# Mutations in a nanobody against a DUF2158 protein

The target was a DUF2158 domain-containing protein from Methylobacteriaceae: MKSPGYTVEEVAAGQFVVRVGSEVAGYISEDGEHPGIWVNEDPNGRLMGRSATREQGAEFLAAWFGAKDET

The starting binder was a nanobody (VHH): EVQLLESGGGEVQPGGSLRLSCAASGFTISDYLMSWYRQAPGKQREWVSEINSAGYTFYAESVKGRFTISRDNAKNTLYLQMSSLRAEDTAVYYCAKADSYTRGDHKYHWGQGTLVTVKP

Co-folded model of the target and the binder:
């Protein structure tokens, strides 16, 4: 497969890393103040927004990461 | 000094539409994650929608497909277009600026709120 996908790995309790290939695209964790809402961070830990599911957050981070290379 | 002033609330029939505005001063809206929250009587404040500095938008499942967040950077104003309104959307709506972020501790500036009432 030549097209990179993304992977999601729990790296601590409730904290997930999203990777595109070997590169970190960002991090996801549950919002402590809004249970059931997921917080998306870029690789530097900056808040990028919230998602209703962890999967939506991962798709966003992977897409955002890929788009940066084309702009 | 950071100030956020919400407007556009009012009474509307079920199925109706309203557009909320949040005029910002003291900072450039496009540099920050900006959010809408709402609080119905007797309930906890609920996250509704947000737009990040890169222009990506996010929505709570309960409003997805009915509400649209946007901004006008020239006017330094955040918007929430609400459509297909339901009685359960009745709440005071607040504009929020994300000031800083630490997991488990989020600091925000809040507006005073604007009331939306959807009459049954």
């Amino acid at each position: 497969m030549k097209s990179p996908g993304y992977t999601v790995e729990e790296v601590a309790a409730g904290q997930f890393v999203v990777r595109v290939g070997s590169e970190v695209a960002g991090y996801i964790s549950e919002d402590g103040e809004h249970p059931g809402i997921w917080v998306n961070e870029d690789p530097n830990g900056r808040l990028m927004g919230r998602s209703a599911t962890r999967e939506q957050g991962a798709e966003f981070l992977a897409a955002w990461f890929g788009a940066k290379d084309e702009t | 000094e950071v100030q956020l002033l919400e407007s556009g609330g009012g009474e509307v029939q079920p199925g109706g539409s309203l557009r909320l505005s949040c005029a910002a001063s003291g900072f450039t809206i496009s540099d920050y994650l900006m959010s809408w929250y709402r609080q119905a009587p007797g309930k906890q404040r609920e996250w509704v929608s947000e737009i990040n500095s890169a222009g990506y938008t996010f929505y709570a499942e309960s409003v997805k497909g009915r509400f649209t967040i946007s901004r006008d950077n020239a006017k330094n104003t955040l918007y929430l277009q609400m459509s297909s309104l339901r009685a359960e959307d009745t709440a005071v709506y607040y504009c929020a600026k994300a000031d800083s972020y630490t997991r488990g501790d989020h600091k925000y500036h809040w507006g005073q709120g604007t009331l939306v009432t959807v009459k049954p």

The site centred on target strand residues Val39, Glu41, Met48, Gly49 and Arg50, with Leu47 in an adjoining loop and Phe60 and Trp64 on a helix. It thus mixed charges with hydrophobic surface. The nanobody approached it with its three binding loops (CDR1, CDR2 and CDR3) and part of its framework.

Every structure and binding outcome here was predicted by computation, and none was measured. Each variant was built from and compared with the template, the best design up to that point. Numbering is sequential along each chain and follows no antibody scheme.

## Variant 1: p.His106Tyr

Under p.His106Tyr, predicted binding was essentially unaffected, and the template stood. In CDR3, histidine had only grazed target Asp31 and Arg50. Tyrosine lay against target Val39 and Leu47 and hydrogen-bonded to Glu41. Binder Arg103 also gained packing against that glutamate, but binder Tyr101 lost its hold there, so the changes may have cancelled.

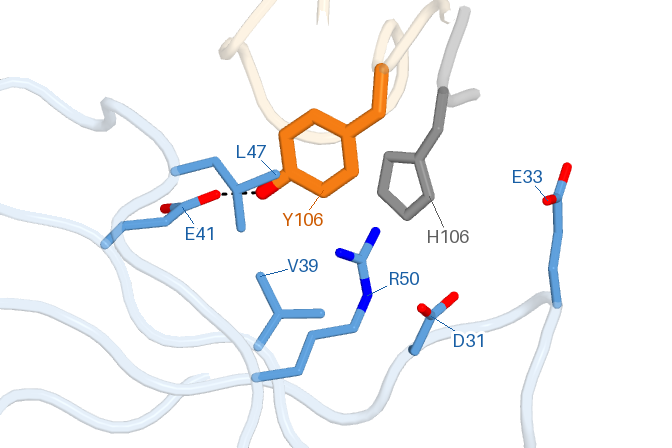
The p.His106Tyr site, with the old side chain gray, the new one orange, and target residues including Val39, Glu41 and Leu47 blue. Each close-up shows one of several predicted models, with close polar atoms joined by dashes; the text goes by what most predictions agree on, which may be fewer bonds.

## Variant 2: p.Leu33Arg

The mutation p.Leu33Arg was a predicted loss for binding. This CDR1 leucine had rested against target Leu47, and the arginine variant could not be placed reliably. A charged group probably suited that hydrophobic neighbour poorly.

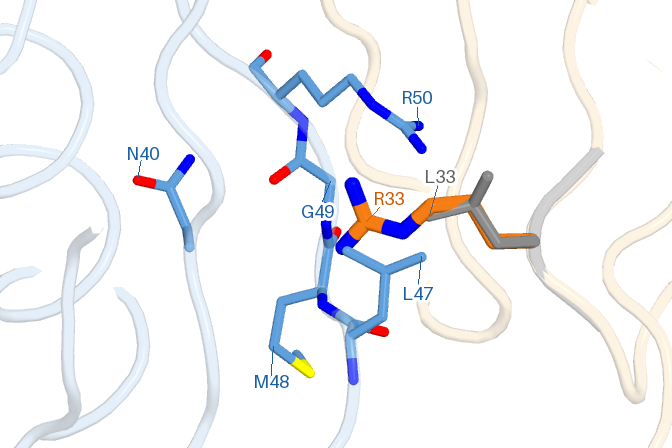
The p.Leu33Arg variant laid onto the template's pose, near target Asn40, Leu47 and Met48.

## Variant 3: p.Arg103Phe

The mutation p.Arg103Phe was expected to weaken the complex. Arginine in CDR3 had formed a hydrogen bond to target Gln15 and a salt bridge to Glu41. A phenyl ring can supply neither, a likely explanation, although the new binding geometry was uncertain.

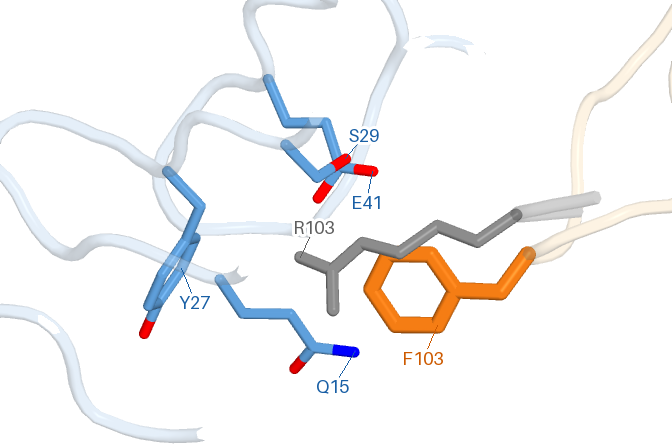
The p.Arg103Phe variant laid onto the template's pose, near target Gln15 and Glu41.

## Variant 4: p.Ala54Tyr

Relative to the template, the computed outcome for p.Ala54Tyr was a gain. In CDR2, alanine had reached only target Trp64, whereas tyrosine spanned Met48 and Trp64. Binder Arg103 also settled against target Glu41. The ring plausibly covered hydrophobic surface beyond a methyl group's reach, and this variant became the template.

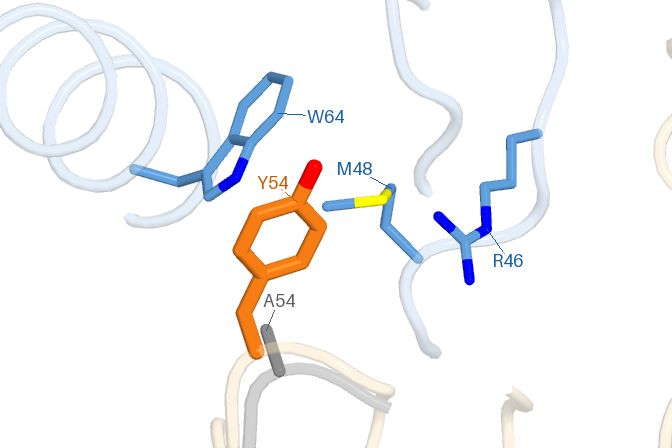
The p.Ala54Tyr site with target Arg46, Met48 and Trp64.

## Variant 5: p.Tyr54Leu

Under p.Tyr54Leu, modelled binding was far worse. The ring that met target Met48 and Trp64 was gone, and no dependable arrangement emerged. Hydrophobicity alone therefore seemed insufficient here.

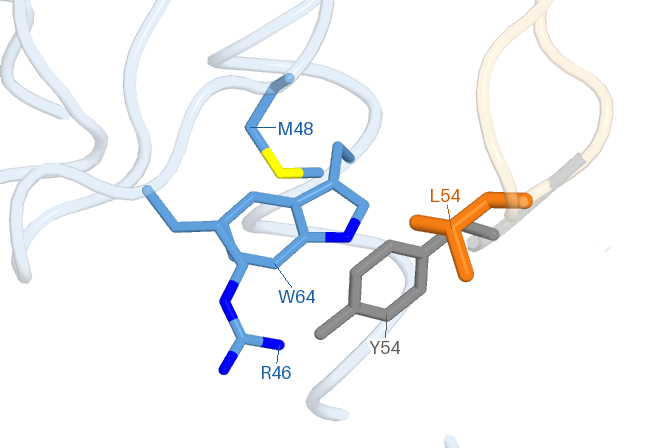
The p.Tyr54Leu site with target Arg46, Met48 and Trp64.

## Variant 6: p.Tyr101Phe

The mutation p.Tyr101Phe was roughly binding-neutral in the prediction and was not kept. In this template, the CDR3 tyrosine leaned on target Arg46 without a hydrogen bond, and phenylalanine skimmed Gly45, Arg46 and Leu47. Removing an unengaged hydroxyl apparently cost little.

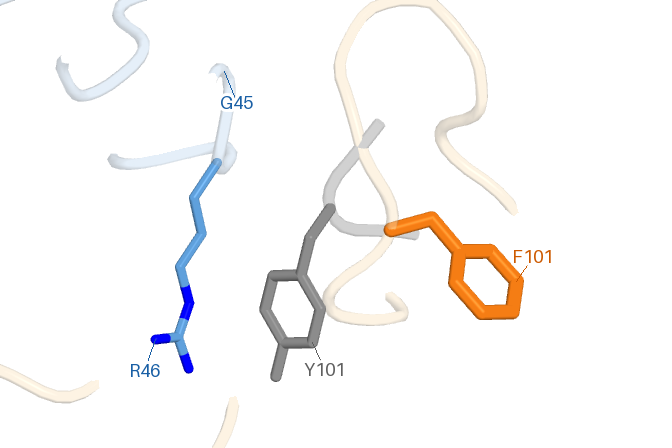
The p.Tyr101Phe site with target Gly45 and Arg46.

## Variant 7: p.Leu33Trp

The mutation p.Leu33Trp was expected to weaken the complex severely. Leucine had fitted against target Leu47, but with tryptophan the binder's placement became uncertain. The indole, though hydrophobic, may have been too bulky for the space.

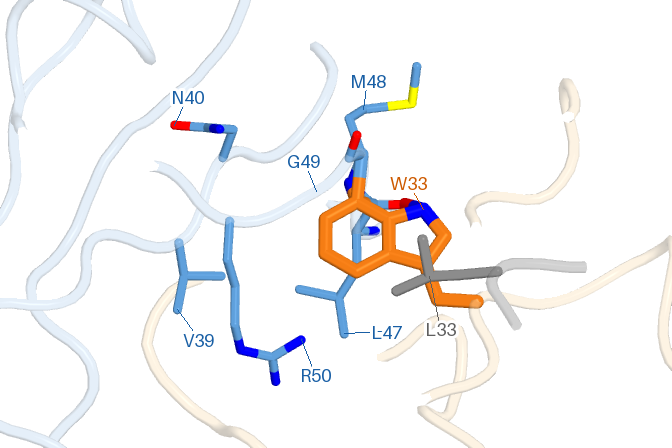
The p.Leu33Trp site with target Val39, Leu47 and Arg50.

## Variant 8: p.Tyr56Val

Against the template, the predicted outcome for p.Tyr56Val was a large loss. This CDR2 tyrosine had nestled against Phe60 and Trp64 of the target helix. Valine gave no trustworthy model of the complex, and its short, branched side chain probably could not reach across those rings.

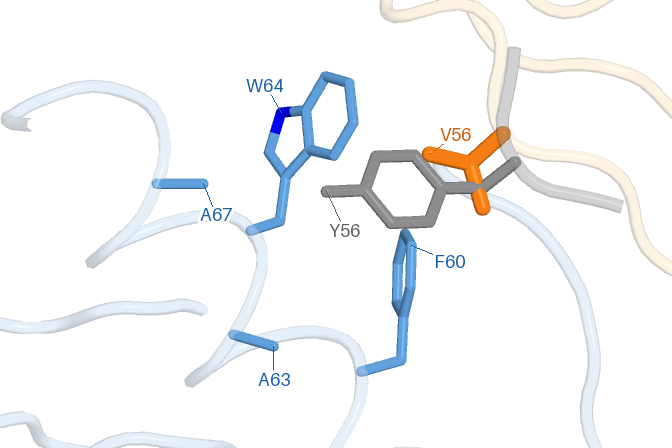
The p.Tyr56Val site with target Phe60 and Trp64.

## Variant 9: p.Tyr56His

Under p.Tyr56His, computed binding was far worse. Histidine preserved a flat ring at the position facing target Phe60 and Trp64, yet the binding mode was unresolved. Its smaller, more polar ring presumably matched this hydrophobic patch poorly.

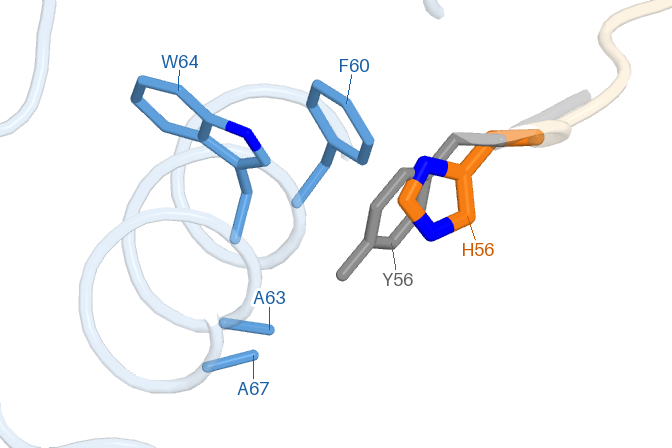
The p.Tyr56His site with target Phe60 and Trp64.

## Variant 10: p.His106Tyr

On the template carrying Tyr54, p.His106Tyr was a predicted gain for binding and was carried forward. Here histidine already contacted target Leu47 and hydrogen-bonded to Glu41. Tyrosine kept both interactions and added Val39. Unlike in variant 1, nothing was given up elsewhere, which may explain the different result.

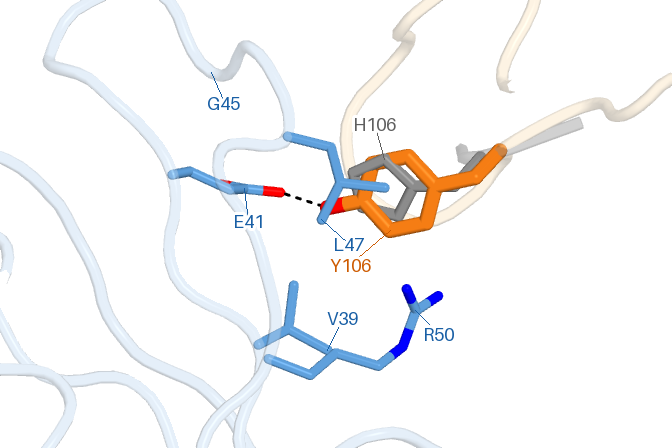
The p.His106Tyr site with target Val39, Glu41 and Leu47.

## Variant 11: p.Tyr56Leu

The mutation p.Tyr56Leu was expected to weaken the complex greatly. Without the tyrosine against target Phe60 and Trp64, the binder could not be positioned with confidence. Alongside valine and histidine, leucine suggested a need for a large aromatic side chain.

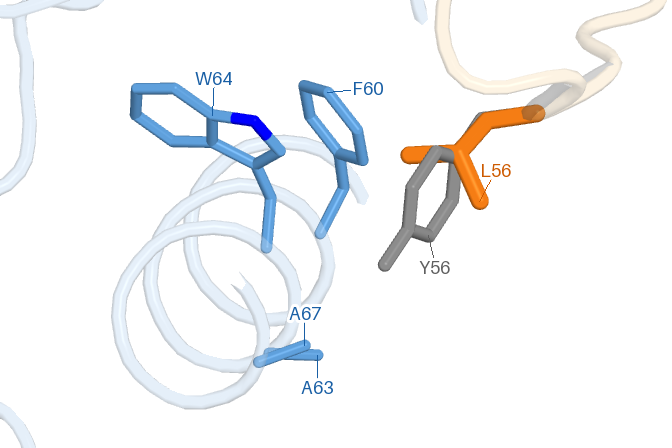
The p.Tyr56Leu variant laid onto the template's pose, near target Phe60 and Trp64.

## Variant 12: p.Tyr106Ala

Compared with the template, the modelled outcome for p.Tyr106Ala was a gain, and alanine was retained. It gave up tyrosine's contacts with target Val39, Glu41 and Leu47 and merely brushed Arg50, while binder Arg103 lost its packing against Glu41. However, binder Tyr101 regained target Val39 and Glu41, including the hydrogen bond. The two tyrosines had apparently competed for one patch, and Tyr101 may have been the better occupant.

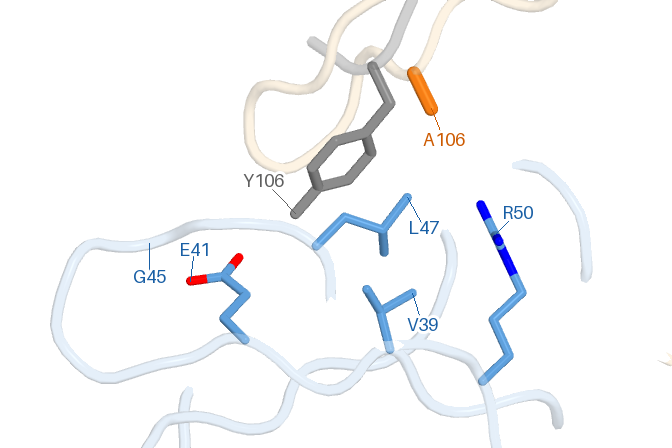
The p.Tyr106Ala site with target Val39, Glu41, Leu47 and Arg50.

## Variant 13: p.Glu50His

Under p.Glu50His, predicted binding was far worse. The binder's CDR2 glutamate had lain along target Gly49 and Arg50, forming a salt bridge with the arginine and a hydrogen bond to its backbone. Histidine left the complex poorly defined, probably because the complementary negative charge was gone.

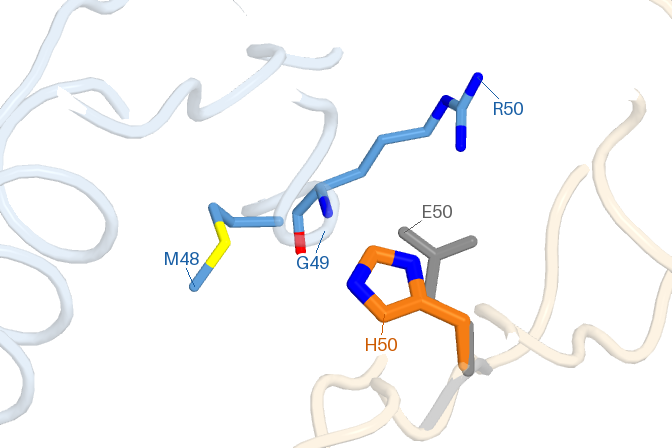
The p.Glu50His variant laid onto the template's pose, near target Met48, Gly49 and Arg50.

## Variant 14: p.Tyr54Ser

The mutation p.Tyr54Ser was a large computed loss for binding. Serine lost target Met48 and scarcely reached Trp64. Since it still carried a hydroxyl, tyrosine's advantage seemed to lie in its ring and reach.

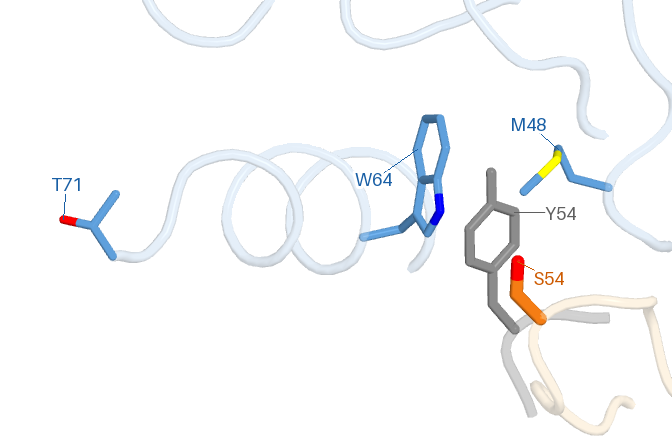
The p.Tyr54Ser site with target Met48, Trp64 and Thr71.

## Variant 15: p.Tyr101Phe

On the template carrying Ala106, p.Tyr101Phe was expected to weaken the complex sharply. Tyrosine now contacted target Val39, Glu41 and Leu47 and hydrogen-bonded to the glutamate. Phenylalanine kept only Leu47, and binder Arg103 also lost target Gln15. The hydroxyl that was dispensable in variant 6 appeared to matter once it had a partner.

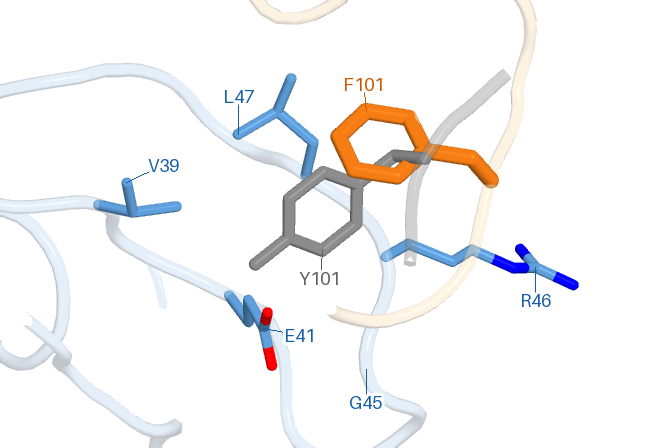
The p.Tyr101Phe site with target Val39, Glu41 and Leu47.

## Variant 16: p.Tyr101His

With the template as reference, the predicted outcome for p.Tyr101His was a large loss. Histidine, perhaps too short to reach target Glu41, made only glancing contact with Gly45, Arg46 and Leu47. Binder Lys64 and Arg103 lost their hydrogen bonds to target Gln56 and Gln15, respectively. New bonds from the binder's Ser53 and Asp31 backbone to target Arg46 evidently did not compensate.

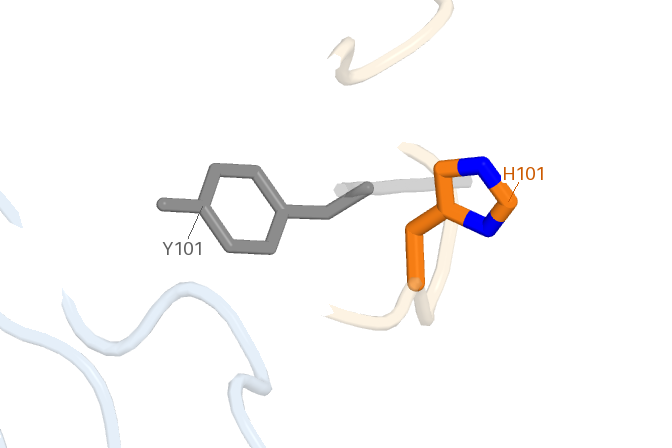
The p.Tyr101His site, with the old binder laid onto the new pose and no target residue near enough to draw.

## Variant 17: p.Arg103Tyr

Under p.Arg103Tyr, modelled binding was far worse. Arginine's links to target Gln15 and Glu41 gave way to contacts with target Asp31 and Val39 and a hydrogen bond to the Gly32 backbone. Binder Tyr101 also lost target Val39 and Glu41, suggesting that the new ring disturbed its neighbour besides removing the salt bridge.

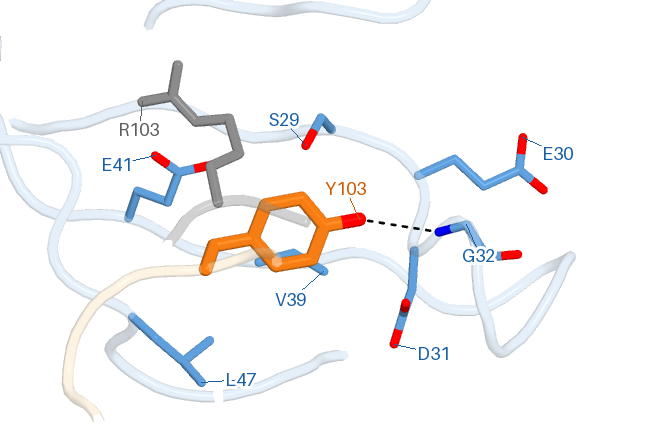
The p.Arg103Tyr site, with the old binder laid onto the new pose, near target Asp31, Gly32, Val39 and Glu41.

## Variant 18: p.Arg103Gly

The mutation p.Arg103Gly was a predicted loss for binding. Glycine lost target Gln15 and retained only faint contact with Glu41. Because removing the side chain also hurt, the aromatic replacements had probably suffered at least partly from losing arginine's charge and hydrogen bonding.

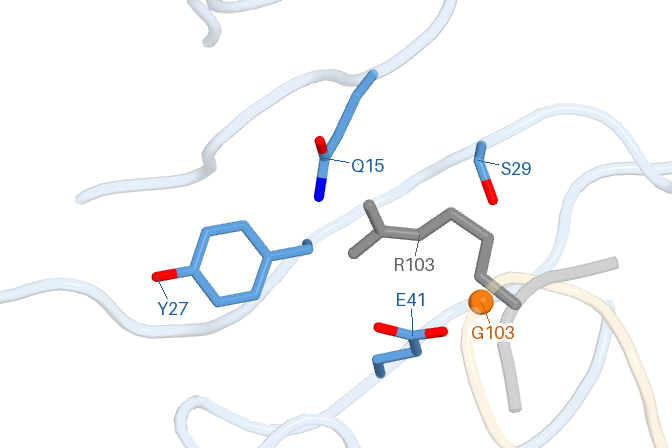
The p.Arg103Gly site with target Gln15 and Glu41.

## Variant 19: p.Ala98Leu

The mutation p.Ala98Leu was expected to strengthen the complex and was kept. This CDR3 alanine had hardly reached target Leu47, whereas leucine sat against it. The longer side chain probably filled out the hydrophobic cluster that binder Leu33 and Tyr101 formed around that residue.

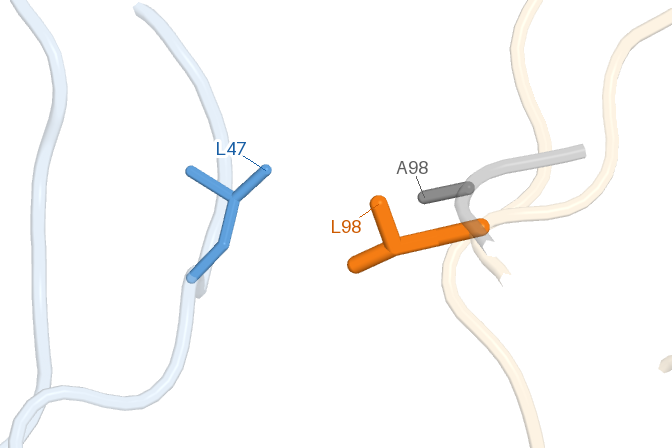
The p.Ala98Leu site with target Leu47.

## The final design: p.Ala54Tyr + p.Ala98Leu + p.His106Ala

The best design overall was variant 19, which had a confidently modelled interface and far better predicted binding than the start. Position 106 had reached alanine by way of tyrosine.

Its sequence was: EVQLLESGGGEVQPGGSLRLSCAASGFTISDYLMSWYRQAPGKQREWVSEINSYGYTFYAESVKGRFTISRDNAKNTLYLQMSSLRAEDTAVYYCAKLDSYTRGDAKYHWGQGTLVTVKP

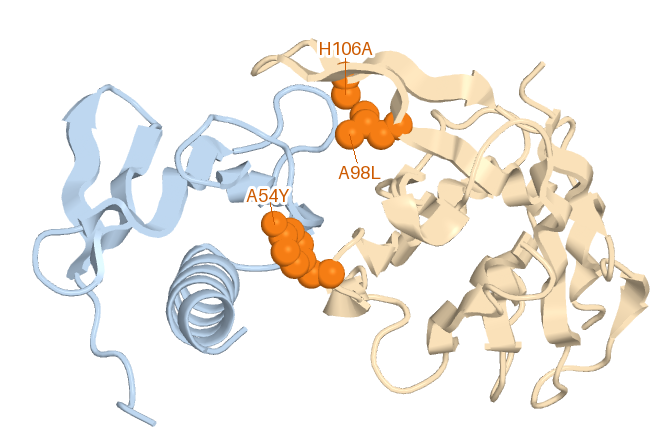
The whole final complex, with the target pale blue, the binder pale orange, and the side chains that differ from the start as orange spheres.

## What the target wanted from a binder

The predictions favored large aromatic side chains in CDR2: Tyr54 against target Met48 and Trp64, and Tyr56 against target Phe60 and Trp64. Around target Leu47, they favored leucines at binder positions 33 and 98. Binder Trp47, Asn52, Phe58, Lys64 and Tyr108 also made contacts, but were never varied.

The preferred polar pairings were binder Glu50 with target Arg50, binder Arg103 with target Gln15 and Glu41, and the hydroxyl of binder Tyr101 with that same glutamate. A small residue at binder position 106 seemed to leave Tyr101 room to make this bond.

The predictions disfavored arginine or tryptophan at binder position 33, smaller or aliphatic replacements at 54 and 56, loss of charge at 50 or 103, and replacement of Tyr101 once its hydroxyl was engaged.